# Designing a minibinder for a TlpA family disulfide reductase

Target, a TlpA family protein disulfide reductase from an Acidimicrobiia bacterium: MIPKLSALLVGLALIATSCGADSADPTVAPATTTAVTDAAPTTTGTASTSGPKLRGEPAPELEFTYFSDESPGSLADFAGTPVVLNFWASWCPACIAEMPDFQAVNAALGGQVQFVGVAIQDQRELSNSLAAETGVEYTLVEDLDGSTYQSIGGFAMPTTLFINELGEIVEQHNGTLFAEELESKIRELLLTG

Starting binder, 90 residues: MSKEEFKQLLKEMNPGSAEKLKELIREAEEEGDPDKVLMLAWVLMGNVMQYDPKNAEKAKKAFKKKARRWLKKEGISPEIRKIVEIYLKN

A model of the two together, with the target as the first chain:
């Protein structure tokens, strides 16, 4: 008997949303507030002493709207922290399939990197509902008309940008990234060590 | 189709995949496998949205029509039902 497609992949994606991560470290997701720690960690002062692991191309503005309160924002809101920016859509099964893996890596990295999911050319309520099913807890924003995605030359979904703490794009990856490859790329491109 | 095969299919999607996806959907329909039909139809719609946007509205309409028909079948997993129902609501 051929295993059901949903049981294998969609079930896996949904299961990973609920069980895999358990969002086991909510402190990681809320670390966005600690992102304001420009102050506190002071250790942020540390970042100024060593600079980013790799240099890249300065990113364009990358404007968007936050899911949480519909306020406008941009990549600059995350300055000082490495960013994994993931372009996705509800109409993109490959995107949905990888999002639980993004959450698992987000949880494992404990706030060392800011994860941001950018929903493109989508209905807010639809994308919000589907994102909830994946279990992602990182920041979600929207690029309703797709202009931000176009500004980076987006042509294949999903697309993931690896951005250093200076706002430079170190690498653009087109296509799916599951947990092992995603974590390896983050460590190689964005993290010391 | 195994989990690993499905993940590989998603990694291999390209502008030419629509015809293969249509054949896979017909095969799933003949097997009477509603989960597979719904998942592949969703993948087909996404392929059209990404690589053939002039047909995006037709693809969305076609997906919704197929989804409404196949959600009536027995044996749909809860995860697939929830995803498709969220999509149909919007």
């Amino acid at each position: 008997m051929i295993p059901k497609l949903s049981a294998l992949l969609v079930g896996l994606a949904l299961i990973a949303t609920s069980c895999g991560a358990d969002s086991a470290d909510p402190t990681v997701a809320p670390a966005t507030t600690t992102a304001v720690t420009d102050a506190a960690p002071t250790t942020t002062g540390t970042a100024s002493t060593s600079g980013p692991k790799l240099r890249g191309e300065p990113a364009p503005e990358l404007e968007f709207t936050y899911f949480s309160d519909e306020s406008p924002g941009s990549l600059a809101d995350f300055a000082g922290t490495p960013v994994v920016l993931n372009f996705w859509a509800s109409w993109c099964p490959a995107c949905i399939a990888e999002m639980p893996d993004f959450q698992a890596v987000n949880a494992a990295l404990g706030g060392q990197v800011q994860f941001v999911g950018v929903a493109i050319q989508d209905q807010r309520e639809l994308s919000n509902s589907l994102a909830a099913e994946t279990g992602v807890e990182y920041t979600l924003v929207e690029d309703l008309d797709g202009s931000t995605y176009q500004s980076i030359g987006g042509f294949a979904m999903p697309t993931t940008l690896f951005i250093n703490e200076l706002g430079e794009i170190v690498e653009q990856h087109n296509g799916t990234l599951f947990a092992e490859e995603l974590e390896s790329k983050i460590r190689e491109l964005l993290l010391t060590g | 189709m195994s989990k690993e095969e499905f993940k590989q299919l998603l990694k291999e999607m390209n502008p030419g995949s629509a015809e293969k996806l249509k054949e896979l959907i017909r095969e799933a329909e003949e097997e009477g496998d509603p989960d597979k039909v719904l998942m592949l139809a969703w993948v087909l719609m996404g392929n059209v949205m990404q690589y053939d946007p002039k047909n995006a509205e037709k693809a969305k309409k076609a997906f919704k029509k197929k989804a409404r028909r196949w959600l009536k079948k027995e044996g749909i997993s809860p995860e697939i039902r929830k995803i498709v129902e969220i999509y149909l609501k919007n």

## The site

The site combines target loops (Ser90, Trp91, Phe155 to Met157, Phe178) with helical surface (Pro93 to Asp101, Leu126 to Glu133). The starting binder meets it with helices 1, 3 and 5, and also touches the target's N-terminal segment. All structures and binding outcomes here are computed, and none is measured.

Mutations always refer to the binder. Each candidate is built on the best design so far and compared with it.

## Helix 3 and its neighbors

Candidate 1 combines Lys36Met, Gly46Leu, Glu79Asp and Ile80Lys. The predicted outcome is a large loss of affinity. No reliable binding mode emerges. Binder Gly46 originally grazes target Trp91 and Pro93, where a leucine may not fit, but the loss of binder Ile80 against target Ser6 could also matter.

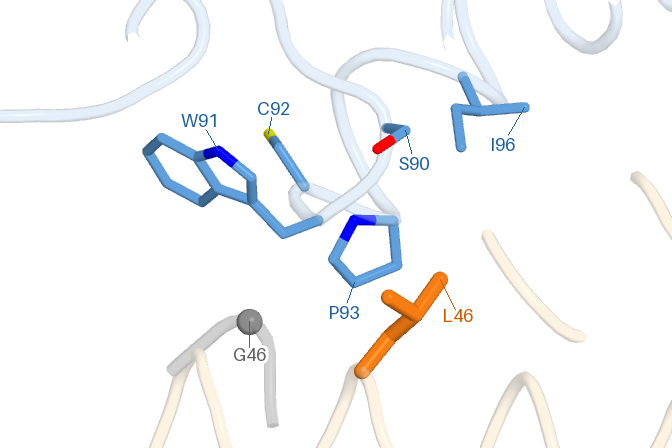
Gly46Leu near target Trp91 and Pro93, with the old side chain gray, the new one orange and target residues blue, as in all close-ups. Each close-up shows one of several predicted models, with close polar atoms joined by dashes; the text goes by what most predictions agree on, which may be fewer bonds.

Given Lys36Pro, Met45Lys and Ser77Ala, candidate 2 is expected to bind far less well. Its placement is uncertain. Proline can disrupt helix 3, lysine brings charge near target Trp91, and alanine cannot keep binder Ser77's hydrogen bond to target Ser6. Any of these could contribute.

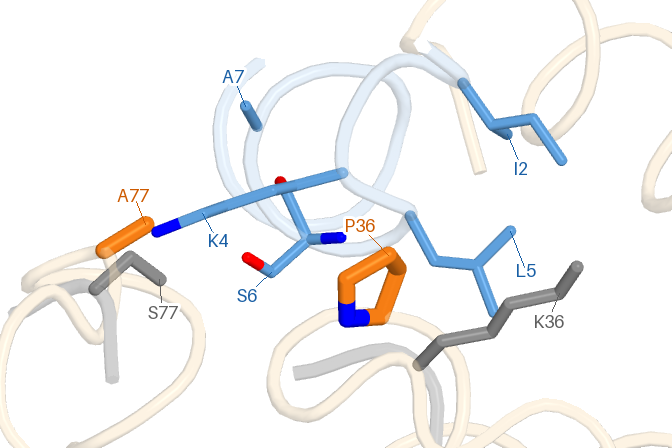
Ser77Ala and Lys36Pro, laid onto the earlier pose, near target Leu5 and Ser6.

Candidate 3, with Met39Glu, Trp42Val and Gly75Asp, is predicted to be affinity-reducing. The model cannot place it with confidence. Binder Trp42 normally lies against target Pro93 and Ile96 and hydrogen-bonds to the backbone of target Ser90; valine offers less surface and no side-chain donor. Glutamate also replaces a methionine that rests on target Leu5.

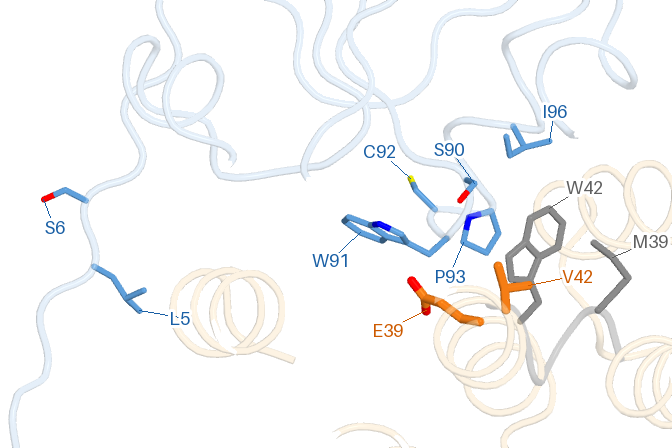
Trp42Val and Met39Glu with target Leu5, Ser90, Pro93 and Ile96.

Candidate 4 carries Lys36Gln alone and is predicted to bind about as strongly as the best design so far. The lysine only brushes target Leu5, and the glutamine, in a shifted pose, has no lasting contact. This lysine appears to contribute little, and the mutation is not kept.

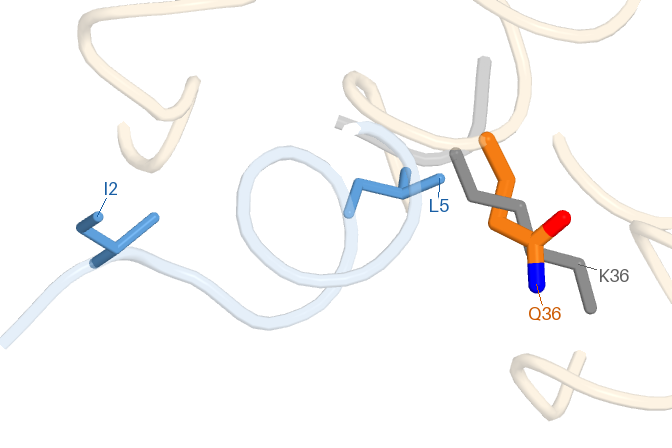
Lys36Gln near target Ile2 and Leu5.

In candidate 5, Trp42Asp, Gln50Ala and Ile83Pro lower predicted affinity sharply. No dependable complex results. The mutations remove side chains that meet target Pro93 and Ile96, Ala156 and Met157, and Leu130, respectively. Aspartate is a poor partner for nonpolar surface and proline may break helix 5, so several explanations compete.

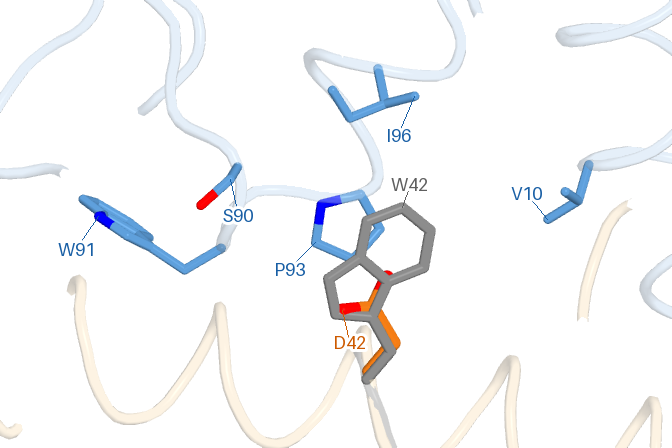
Trp42Asp, laid onto the earlier pose, near target Ser90, Pro93 and Ile96.

## The flanking helices, 1 and 5

Candidate 6 tests Lys7Leu, which helps binding in the model. The lysine rests on target Phe178; after a shift in pose, the leucine meets target Ile15 and Ala16, suitably nonpolar partners. Binder Tyr87 gains hydrogen bonds to target Ser90, and binder Glu79 reaches target Leu8, while binder Ile80 leaves target Ser6. The benefit may therefore come partly from repositioning. This becomes the best design so far.

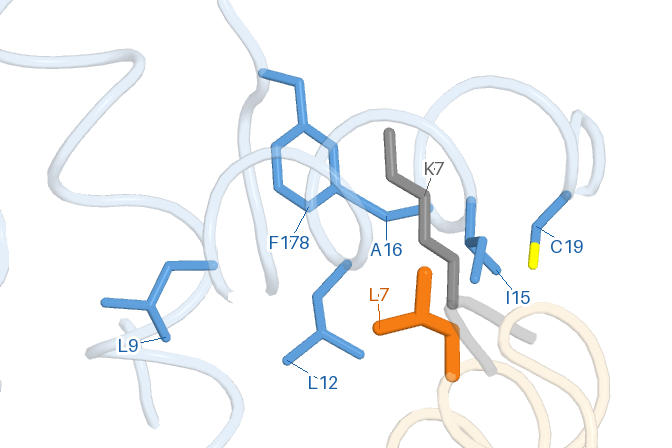
Lys7Leu with target Ile15, Ala16 and Phe178.

For candidate 7, Ile86Arg, the prediction is a large loss of affinity. The isoleucine sits against target Ser129, Leu130 and Glu133, whereas the arginine variant has no trustworthy pose. A nearby glutamate might seem to invite arginine, but this single mutation suggests that compact, nonpolar packing matters more here.

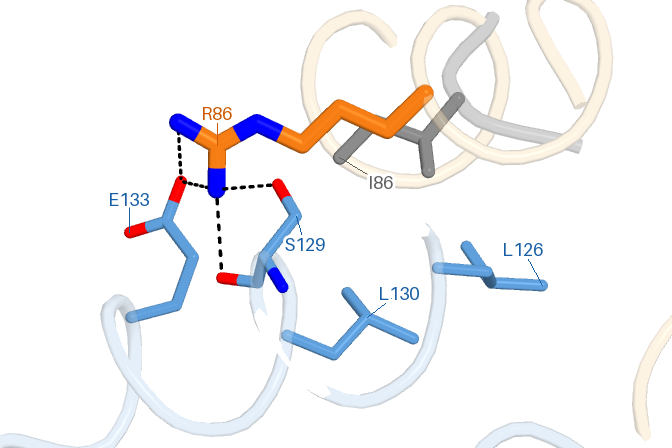
Ile86Arg with target Leu126, Ser129, Leu130 and Glu133.

Given Lys82Arg, the model expects essentially unaltered binding for candidate 8. Both side chains lie against target Glu133 and form a salt bridge with it, so either positive group seems to serve. The pose shifts, and binder Glu79 loses target Leu8. The best design so far keeps its lysine.

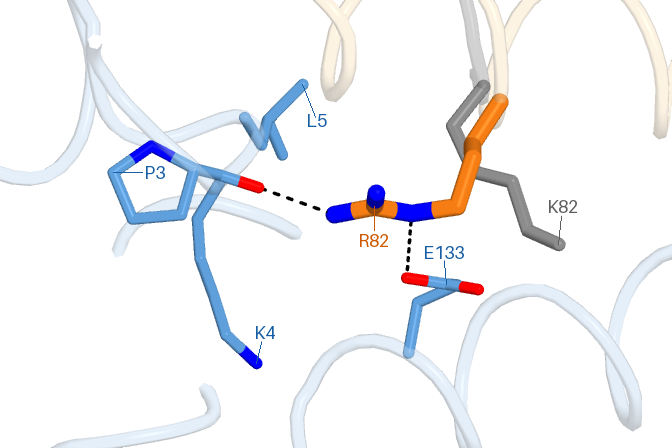
Lys82Arg with target Glu133 and Pro3 to Leu5.

Candidate 9, with Phe6Met, Leu7Phe and Gly46Val, is classed as strongly affinity-reducing by the prediction. Its binding mode is unresolved. Phenylalanine may not fit where binder Leu7 meets target Ile15 and Ala16, and valine adds bulk beside target Trp91. Crowding at binder position 46 would also fit candidate 1, though neither case isolates it.

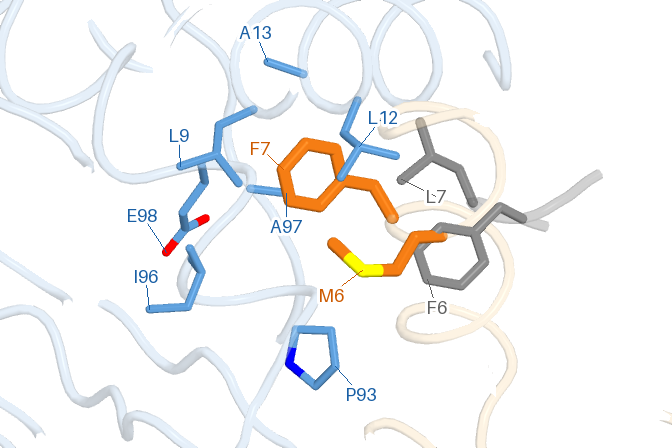
Leu7Phe and Phe6Met, laid onto the earlier pose, near target Leu9, Leu12, Pro93 and Ala97.

Candidate 10, Tyr51Ala, is predicted to bind about as well as the best design so far. The tyrosine in helix 3 contacts target Phe155, and alanine gives up that contact. The pose shifts, again separating binder Glu79 from target Leu8. Even an aromatic pairing can apparently be dispensable. The mutation is not carried forward.

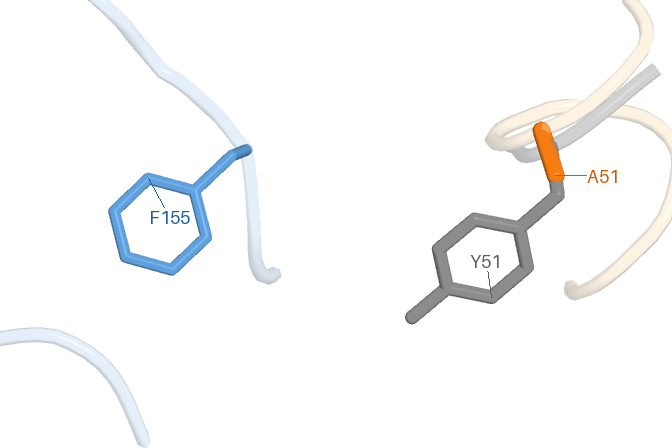
Tyr51Ala beside target Phe155.

Together, Leu7Lys, Leu10Val, Lys11Glu and Ile86Val lower the predicted affinity of candidate 11. In a shifted pose, binder Lys7 forms a salt bridge with target Asp101 and joins binder Glu11 on target Phe178. Binder Val10 touches target Pro93 as well as Ala94. However, binder Val86 lacks the isoleucine's contact with target Glu133, and binder Tyr87 loses its hydrogen bonds to target Ser90. These losses may outweigh the new salt bridge.

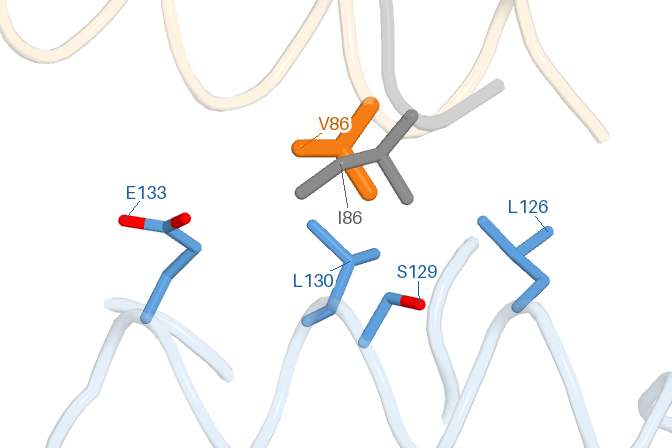
Ile86Val with target Ser129, Leu130 and Glu133.

## The surface from target Trp91 to Leu130

Candidate 12 brings together Leu10Phe, Trp42Asn, Glu79Lys and Tyr87Val, which hurt modelled binding severely. The binder docks differently. Its Asn42 hydrogen-bonds to the backbone of target Phe155 and Met157, and its Val87 touches target Phe155. Binder Lys79 pairs with target Asp122, while binder Phe10 covers target Pro93 and Ala94. The new contacts apparently cannot replace those of the two aromatic residues that sat around target Ser90.

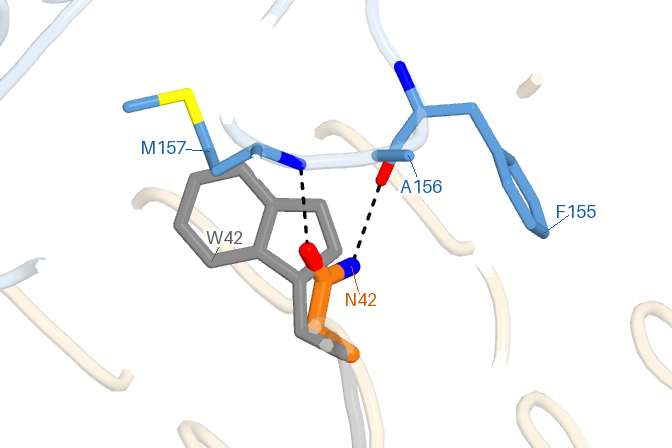
Trp42Asn, with the old binder laid onto the new pose, near target Phe155, Ala156 and Met157.

Candidate 13 has Met49Phe, Glu79Trp and Ile86Asn, and the predicted outcome is a loss of affinity. The pose is again different. Binder Phe49 keeps the contact with target Trp91, and binder Trp79 meets target Glu133 instead of Leu8. Binder Asn86 rests on target Leu126, away from Ser129, Leu130 and Glu133. This agrees with a nonpolar preference at binder position 86, without proving it.

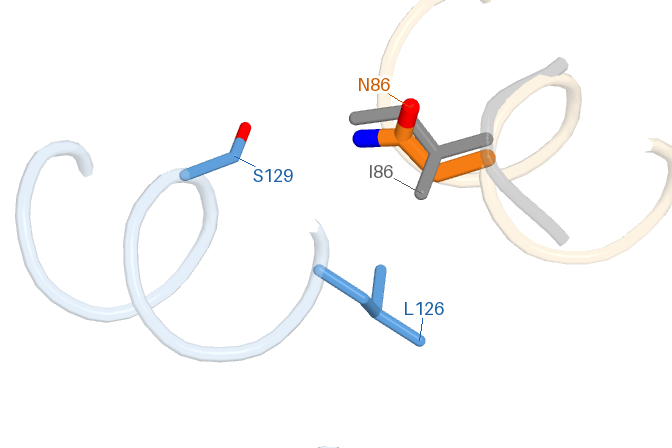
Ile86Asn, with the old binder laid onto the new pose, near target Leu126 and Ser129.

With Glu4Leu, Met45Asp, Ile80Phe and Ile83Thr, candidate 14 is expected to show greatly diminished binding. No convincing arrangement is found. Aspartate replaces a methionine lying on target Trp91, and threonine replaces an isoleucine on target Leu130. Both put polar groups against hydrophobic surface, a plausible cost that cannot be separated from the other mutations.

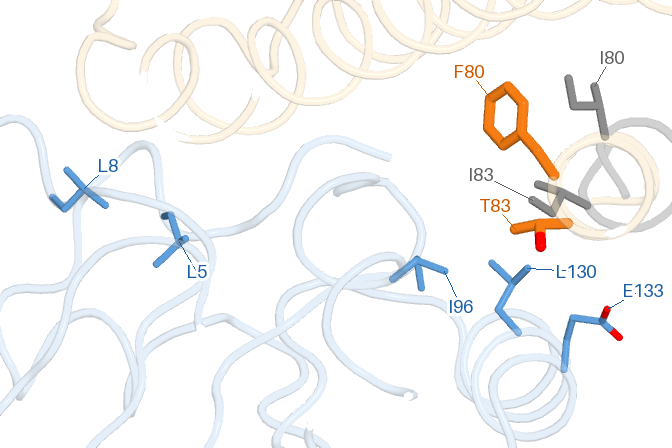
Ile83Thr and Ile80Phe near target Leu8, Ile96 and Leu130.

## The rim of the interface

Candidate 15, with Leu7Lys, Ile25Val and Lys82Arg, is predicted to be affinity-enhancing. As the pose shifts, binder Lys7 trades target Ile15 and Ala16 for Phe178 and a salt bridge to Asp101. Binder Lys11 also reaches target Phe178 and pairs with Glu181. Lysine suits this patch because its hydrocarbon stem can cover a ring while its tip meets an acid. Binder Arg82 keeps the bridge to target Glu133, and binder Val25 has no persistent target contact.

Elsewhere, binder Gln50 moves its backbone hydrogen bond from target Phe155 to Met157. Binder Trp42 loses its bond to target Ser90, and binder Val43 leaves target Pro93. No single mutation earns the credit, especially since Lys7 also appears in candidate 11, there with Glu11 as its neighbor. All three are carried forward.

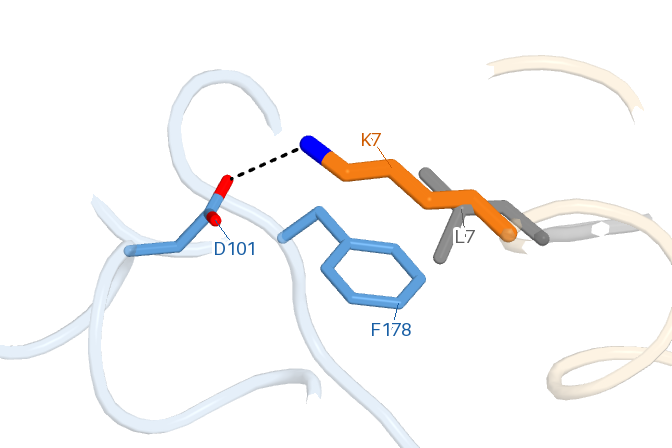
Leu7Lys, with the old binder laid onto the new pose, near target Asp101 and Phe178.

Candidate 16 carries Gly46Met, Arg82Tyr and Asn90Asp and is predicted to bind far less strongly than the best design so far. The model settles on no clear pose. Tyrosine cannot form the salt bridge to target Glu133, aspartate puts a charge by target Leu126, and methionine again enlarges binder position 46 beside target Trp91 and Pro93.

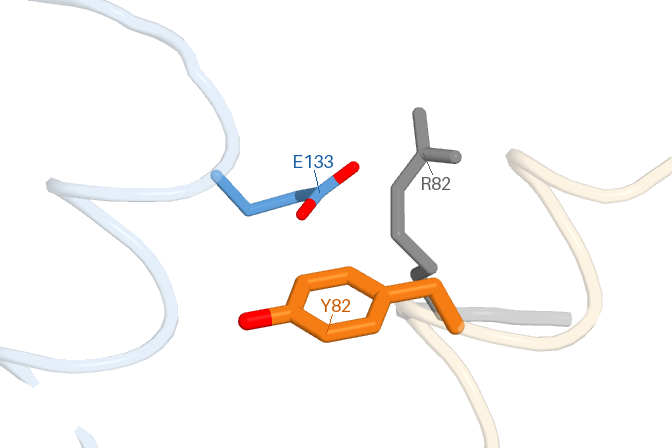
Arg82Tyr, laid onto the earlier pose, beside target Glu133.

In candidate 17, Met13Leu, Leu40Val, Arg69Lys and Asn90Gln raise predicted affinity. Binder Gln90 rests on target Leu126 as the asparagine does, binder Leu13 just reaches target Ala94, and binder Gln50 gains contact with target Trp91. Binder Val40 and Lys69 have no regular target partners. These small differences do not clearly explain the gain. All four mutations are kept.

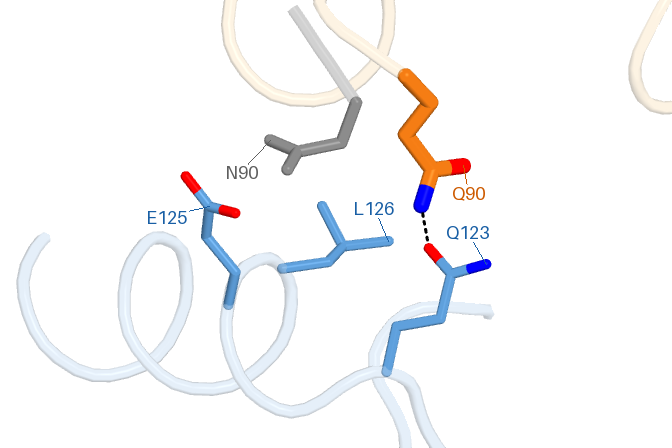
Asn90Gln with target Gln123, Glu125 and Leu126.

Candidate 18 tests Gly16Asp, which hurts predicted binding. Neither residue makes steady contact with the target, so the contacts offer no explanation. The binder's loop may need a backbone shape that glycine adopts more easily.

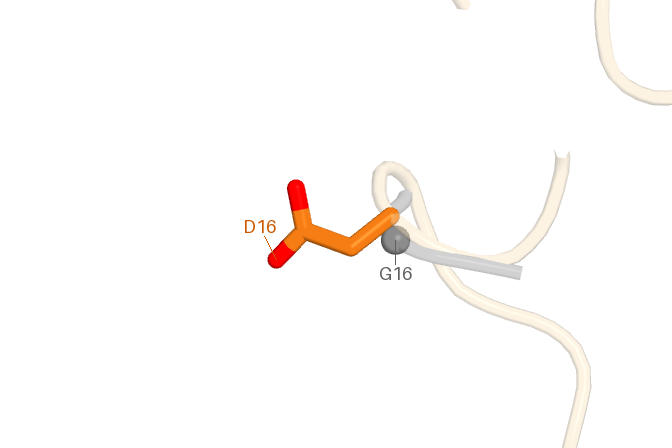
Gly16Asp, with no target residue close enough to be drawn.

## What the target wants

Candidate 17 is the best design overall, with far better predicted binding than the start and a confidently modelled interface. It differs from the start by Met13Leu, Ile25Val, Leu40Val, Arg69Lys, Lys82Arg and Asn90Gln.

Final sequence: MSKEEFKQLLKELNPGSAEKLKELVREAEEEGDPDKVLMVAWVLMGNVMQYDPKNAEKAKKAFKKKARKWLKKEGISPEIRRIVEIYLKQ

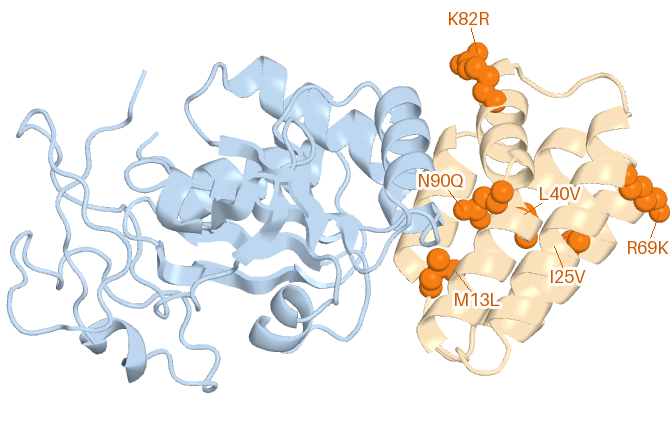
The final complex, with the target pale blue, the binder pale orange and side chains that differ from the start as orange spheres.

The predictions favor a hydrophobic center. Binder Trp42 covers target Pro93 and Ile96, binder Met49 meets target Trp91, and binder Leu10 meets target Ala94. Binder Ile86 and Tyr87 cover target Leu130, with the tyrosine also hydrogen-bonding to the backbone of target Ser90. Neutral amides complete this surface: binder Gln50 bonds to the backbone of target Met157, and binder Gln90 lies on target Leu126.

At the rim, the predictions favor long, positive side chains. Binder Lys7 and Lys11 share target Phe178 and pair with target Asp101 and Glu181, although leucine at binder position 7 also does well in a shifted pose. Either lysine or arginine at binder position 82 serves target Glu133.

The clearest things to avoid, each tested alone, are arginine at binder position 86 and aspartate in place of binder Gly16. Less certainly, because the evidence comes from combined mutations, the predictions disfavor enlarging binder Gly46, shrinking binder Trp42 or Tyr87, placing charge at binder position 45, and putting proline into the contact helices.